Interviewer: The target is a bacterial PIN domain-containing protein, with this sequence: MAKVYIETSIVSYLTARPSNNLIAAAWQKGTADWWETQRKRFSLYISEVVIEEAGRGDESAASRRLAILEDIEILQLDEKSVELSKALIGEGGIPKKALDDALHVAVSAVNRMDFLLTWNCRHIDNAEKKPKIRAIIENHGYHCPEIATPIELMGVYDDD

The starting minibinder is: QKKRKLSKKEEKRLKKLVKKMIKILKKQGQGKGFYDPENEEVINEFLLLLPYADRDIIRKFLYENFPEEEADENMDLLERYLSQYQ

Modelled complex:
């Protein structure tokens, strides 16, 4: 079963109240569809970074996010992950101010995730940065997960 | 990275989809209507076309149909997303 790392933005879109923002509302629906119809095709993982981020902000919203995470397997944030995150920053893949984003990517790569599922277009799913992120990860001996949005990871019904 | 632009036919379809989605949002005041099964194909098709959309088409509909502050928030999110496909 393919392994998917659930990045915090996914949890936020799953649990937020329906938005008046056209784009966000569409993404909320697409994320819910993936969660409802696709997640059972995969082994799902989070990390302590996701838990910490999900606990931030408004208490009611944080409680809803954390409830989603209760049964998801937690990857450990080990020394290899921290070292790779520093390389991602120091070699210009991810800006220093986005350490948590670097940790998401690093944990995913070190733990051999097949996919990193995210809506974070600023620092993770960024077309200008993705080739550099991949090069850094692979130069350090890891396989870079496929970075995807829920829409991009919707299953083909195998045309059957 | 592959750069893809919508055809003229796809752009016309996108305009129709955006109009429908705006109607759904205004009718219920929030994105609740996006979860009605009757609207599923509209949302799914919009999401498939969105990465390749001309942002000016969507901008026009947003500013025509929403207060400036809300349209600004939509466009900030959209522009960051589309930058990965341009």
């Amino acid at each position: 079963m393919a392994k998917v790392y659930i990045e915090t933005s996914i949890v936020s879109y799953l649990t937020a109240r329906p938005s008046n923002n056209l784009i966000a509302a569409a993404w909320q629906k697409g994320t819910a569809d993936w969660w409802e119809t696709q997640r059972k095709r995969f082994s799902l993982y989070i990390s302590e970074v996701v838990i910490e981020e999900a606990g931030r902000g408004d208490e009611s919203a944080a409680s809803r996010r954390l409830a989603i995470l209760e049964d998801i397997e937690i990857l450990q944030l080990d020394e290899k992950s921290v070292e790779l995150s520093k390389a991602l920053i120091g070699e210009g893949g991810i800006p220093k101010k986005a350490l948590d984003d670097a940790l998401h990517v690093a944990v995913s790569a070190v733990n051999r995730m097949d996919f990193l599922l995210t809506w974070n277009c600023r620092h993770i799913d960024n077309a200008e940065k993705k080739p550099k992120i991949r090069a850094i990860i692979e130069n350090h001996g890891y396989h870079c997960p496929e970075i995807a949005t829920p829409i991009e990871l919707m299953g083909v019904y195998d045309d059957d | 990275q592959k750069k893809r632009k919508l055809s003229k036919k796809e752009e016309k379809r996108l305009k129709k989809l955006v109009k429908k989605m705006i109607k759904i949002l205004k009718k219920q005041g929030q994105g609740k209507g996006f979860y009605d099964p009757e609207n599923e194909e509209v949302i799914n098709e919009f999401l498939l076309l969105l990465p390749y959309a001309d942002r000016d088409i969507i901008r026009k509909f947003l500013y025509e149909n929403f207060p400036e502050e809300e349209a600004d928030e939509n466009m900030d999110l959209l522009e960051r997303y589309l930058s990965q496909y341009q």

Designer: Every structure and binding outcome here is a prediction from a modeled interface, not a measurement.

Interviewer: The binder's N74, in helix 4, touches the target's N21 and L22 and hydrogen-bonds to the backbone of L22 and I23. Should I prioritize N74D?

Designer: Yes, predicted binding rises, making this the current lead. Aspartate keeps those bonds and adds one to the backbone of the target's A24. These residues begin a helix, whose exposed amide groups probably favor a negative charge.

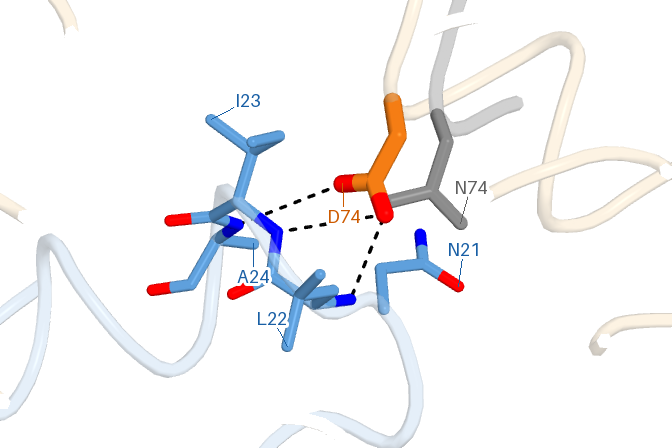
N74D beside the target's N21, L22, I23 and A24, with the old side chain gray, the new one orange and target residues blue. Throughout, dashed lines are the polar contacts of just the one model drawn; a bond that most other predictions lack is treated as absent in the text.

Interviewer: Further along helix 4, R80 sits near the target's R122, also positive. Is R80D a gain, loss or wash?

Designer: A predicted gain, and it joins the lead. D80 forms a salt bridge with R122 and rests against the target's C121. Removing the repulsion is a likely reason.

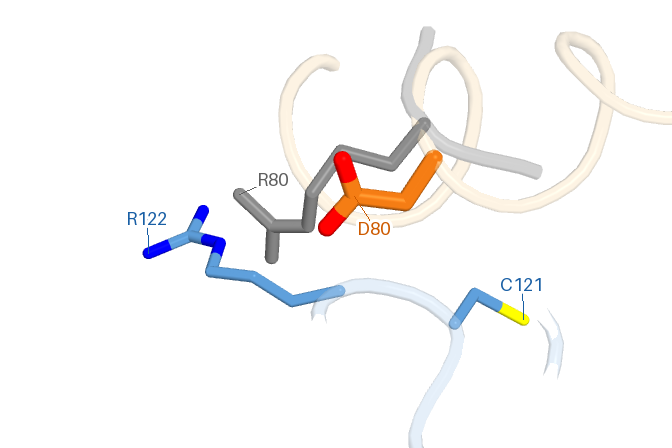
R80D with the target's C121 and R122.

Interviewer: The binder's Y81 lies against the target's W27, W119, C121 and T149. Should we expect Y81F to improve things?

Designer: No, expect no meaningful change, so Y81 stays. Phenylalanine trades C121 for the target's I151 and keeps the rest, suggesting the hydroxyl is dispensable.

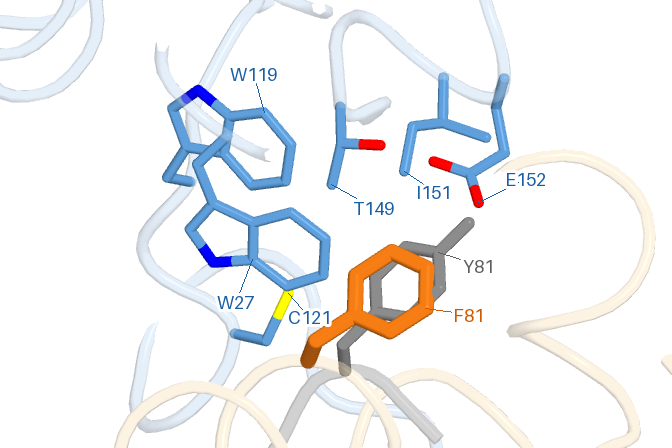
Y81F with the target's W27, W119, C121, T149, I151 and E152.

Interviewer: F46, in binder helix 2, contacts the target's A26. Is F46L likely to reinforce the interaction?

Designer: No, it likely undermines it severely. The modeled complex has no reliable arrangement, so I can't describe new contacts. Leucine may be too small to fill the ring's space.

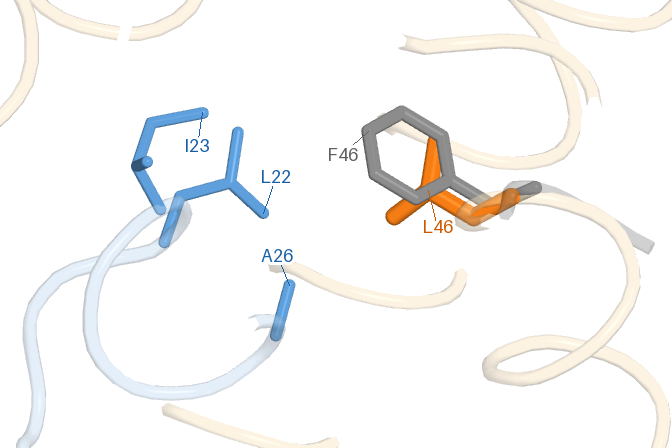
F46L with the target's L22, I23 and A26.

Interviewer: E70, in binder helix 4, touches the target's N21. Is binding lost with E70R?

Designer: Yes, predicted binding declines sharply. Arginine shifts to the target's N20 and bonds to its backbone, while the binder's L47 and L50 lose the target's W27. Positive charge may suit the start of that target helix poorly, but the contacts don't settle it.

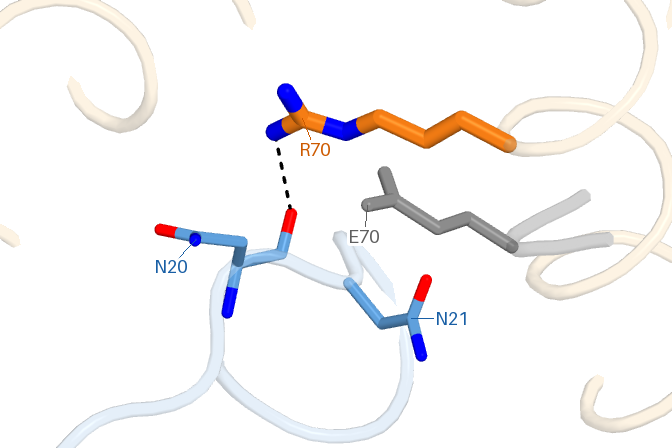
E70R with the target's N20 and N21.

Interviewer: L25, in binder helix 1, nestles against the target's N20 and L22. Does L25E reduce binding?

Designer: Yes, the prediction is much weaker. Glutamate only grazes N20 and gives up L22, whose greasy side chain is presumably a poor neighbor for a charge.

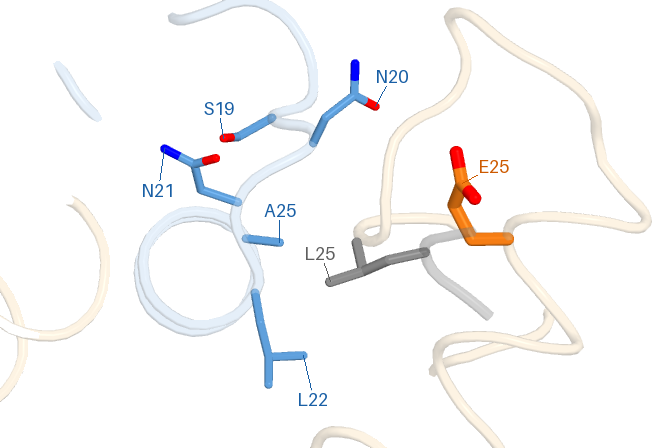
L25E with the target's S19, N20, N21, L22 and A25.

Interviewer: The binder's E40, in helix 2, brushes the target's K29, and its Q84, in helix 4, hydrogen-bonds to the target's E152. Is E40D+Q84K worth prioritizing?

Designer: Yes, predicted binding rises, and both carry forward. D40 makes a salt bridge with K29, and K84 pairs with the target's D125 and E152. Both charge matches look helpful, but I can't divide the credit.

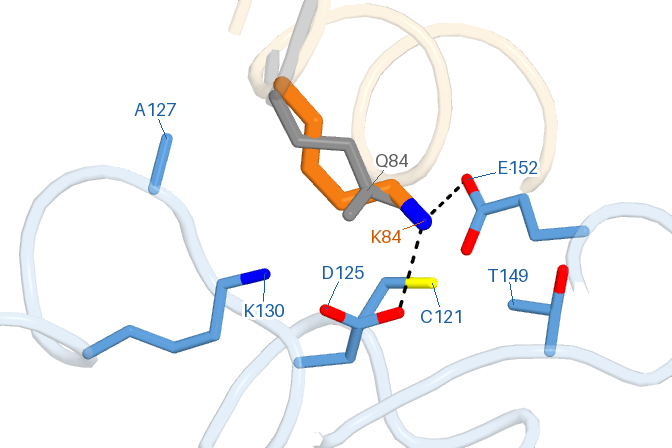
Q84K with the target's C121, D125, A127, K130, T149 and E152.

Interviewer: The binder's loop residue F34 covers the target's A25, A26 and K29, while E70 still meets the target's N21. F34G+E70Y: gain, loss or wash?

Designer: A large predicted loss. Y70 still reaches N21, but G34 makes no lasting contact, and the binder's Y35 slips off K29. Losing the ring and loosening the loop could explain it, though so could losing E70's charge.

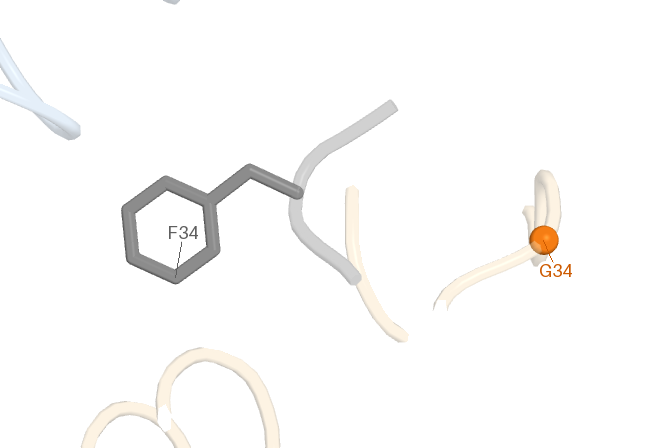
F34G, with the old binder laid onto the new pose and no target residue close enough to draw.

Interviewer: N44, in binder helix 2, only skims the target's D33. Should we expect improvement from N44M?

Designer: Yes, improvement is expected, and this becomes the lead. Methionine lightly touches the target's D33, I151 and M154, while the binder's F46 gains the target's I23 and A26. A nonpolar chain may suit this edge, though such faint contacts are thin evidence.

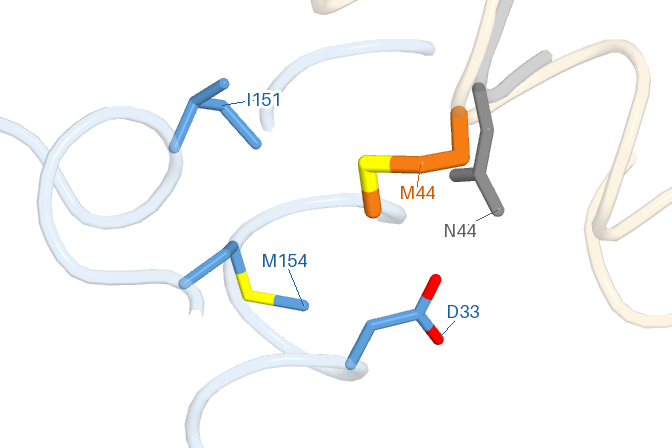
N44M with the target's D33, I151 and M154.

Interviewer: Q1, at the binder's tip, just reaches the target's E152. Would Q1E reinforce the interaction?

Designer: No, it likely weakens it. E1 has no persistent contact. Repulsion from E152 is possible, but so slight an original contact explains little.

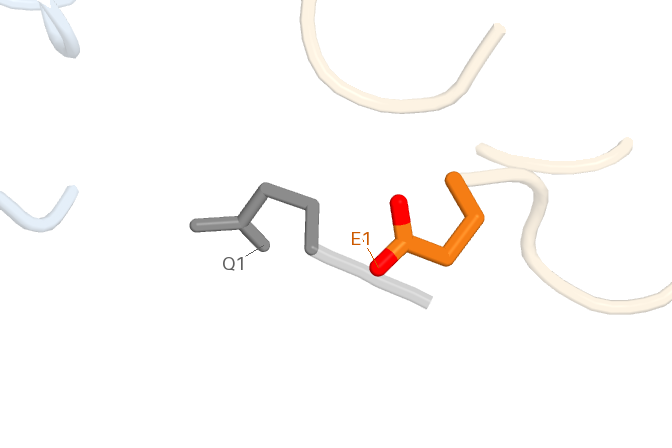
Q1E, with the old binder laid onto the new pose and no target residue near enough to show.

Interviewer: Q28, in binder helix 1, grazes the target's P18 and S19. Does Q28E cost binding?

Designer: Yes, predicted binding declines. Glutamate loses touch with that loop, and the binder's F46 and L50 leave the target's I23. Why those distant contacts change is unclear.

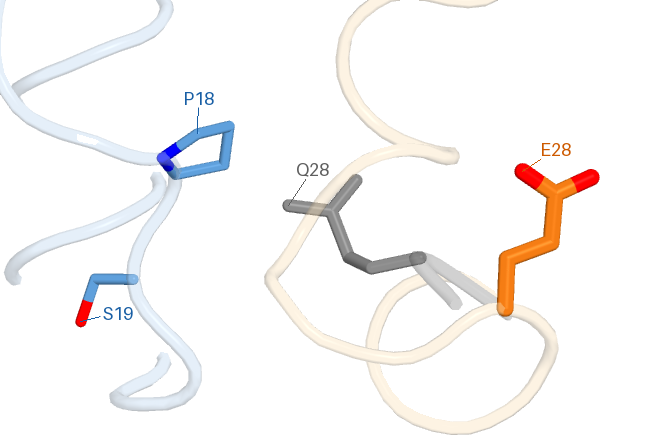
Q28E with the target's P18 and S19.

Interviewer: I43, in binder helix 2, leans on the target's K29. Does I43V reduce binding?

Designer: No, predicted binding holds, and the lead keeps I43. Valine still reaches K29, so the extra carbon seems unnecessary.

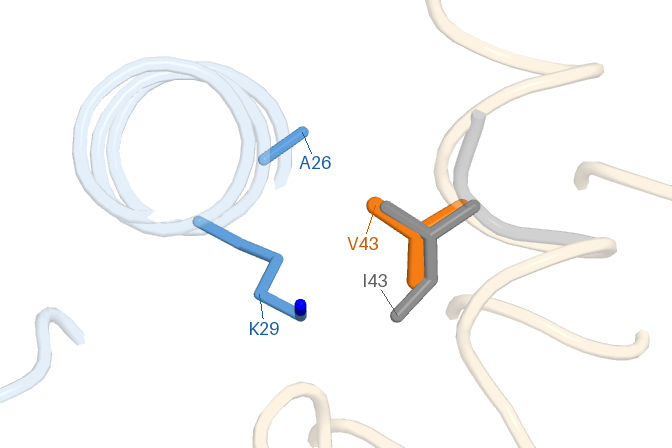
I43V with the target's A26 and K29.

Interviewer: The binder's D80 touches the target's C121 and pairs with its R122. Should I prioritize D80Y?

Designer: There's no particular reason to: predicted binding is about level, so D80 stays. Tyrosine lies against both residues without a salt bridge. Either packing compensates, or the earlier gain came mainly from removing arginine.

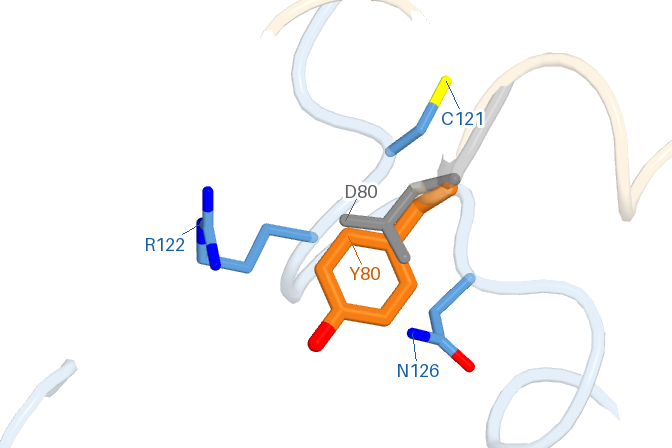
D80Y with the target's C121, R122 and N126.

Interviewer: The binder's D74 bonds to the backbone of the target's L22, I23 and A24. Is D74N a gain, loss or wash?

Designer: A predicted loss. Asparagine drops the A24 bond, mirroring the first round and supporting the idea that a carboxylate caps this helix better.

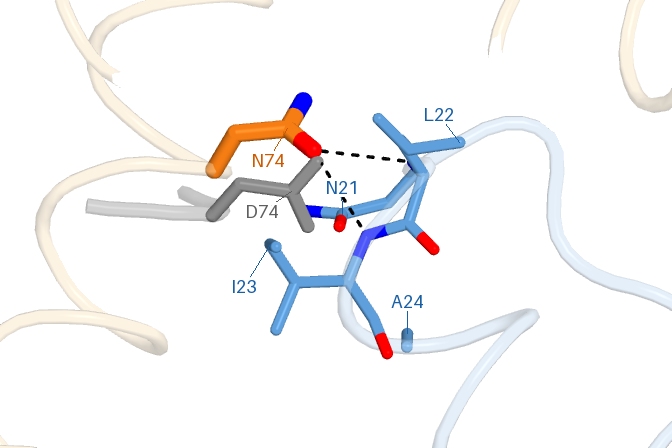
D74N with the target's N21, L22, I23 and A24.

Interviewer: L50, in binder helix 2, sits against the target's I23. Should we expect L50P to help?

Designer: No, expect a steep decline. No trustworthy bound structure emerges. Proline lacks the backbone hydrogen a helix needs, so it probably distorts helix 2 as well as removing leucine's contact.

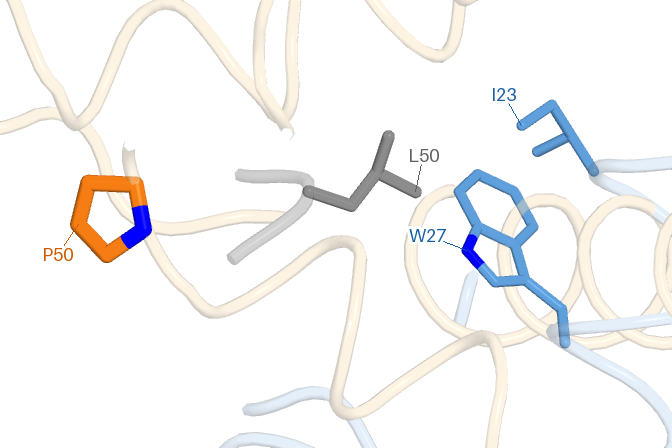
L50P laid onto the earlier design's pose, with the target's I23 and W27.

Interviewer: The binder's loop residue Y35 rests on the target's K29, and D74 holds its three backbone partners. Is Y35D+D74N likely to reinforce binding?

Designer: No, it likely undermines it. D35 makes no stable contact despite its opposite charge to K29, and N74 again misses the target's A24. D74N is unfavorable alone, so Y35D's share is uncertain.

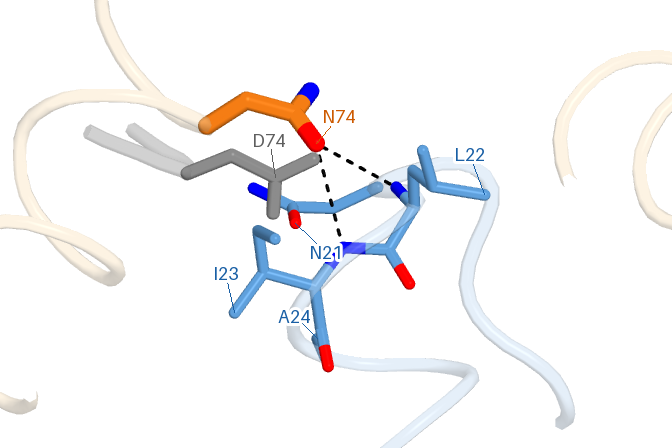
D74N with the target's N21, L22, I23 and A24.

Interviewer: The binder's Q28 brushes the target's P18 and S19, and its D40 pairs with the target's K29. Is binding lost with Q28L+D40E?

Designer: Yes, predicted binding falls heavily. L28 has no regular partner, while the longer E40 loses the salt bridge and approaches the target's negative D33. That repulsion is plausible, but either substitution could be responsible.

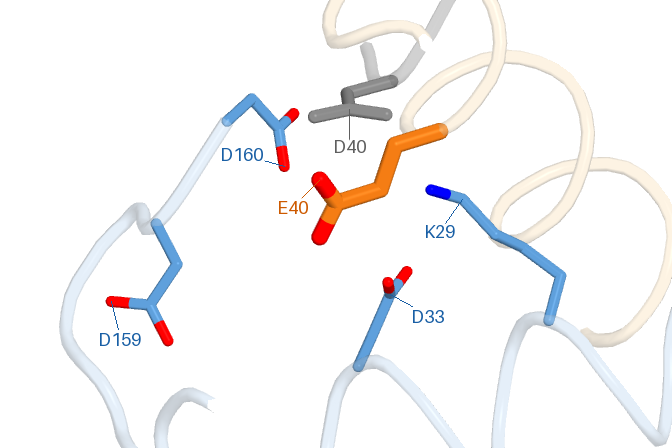
D40E with the target's K29, D33, D159 and D160.

Interviewer: Which design comes out best?

Designer: The one carrying E40D+N44M+N74D+R80D+Q84K, predicted to bind far better than the start, with a confidently modeled interface: QKKRKLSKKEEKRLKKLVKKMIKILKKQGQGKGFYDPENDEVIMEFLLLLPYADRDIIRKFLYENFPEEEADEDMDLLEDYLSKYQ

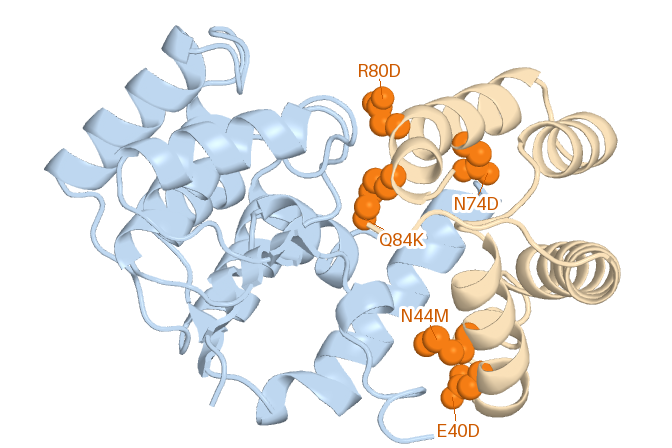
The final complex, with the target pale blue, the binder pale orange and side chains that differ from the start as orange spheres.

Interviewer: What does this target want from a binder?

Designer: The predictions favor nonpolar cover for the target's L22, I23 and A26, supplied by the binder's L25, F34, F46 and L50. They also favor aspartate at binder position 74, capping that same target helix. Either tyrosine or phenylalanine serves at 81, against the target's W27 and W119. Methionine is preferred to asparagine at 44, and 43 accepts isoleucine or valine.

Around that core, the favored binder has aspartate or tyrosine at 80 by the target's R122 and, supported only as a pair, D40 facing the target's K29 with K84 facing its D125 and E152. The predictions argue against arginine at binder positions 70 and 80, glutamate at 1, 25 and 28, shrinking F46 to leucine, and proline at 50.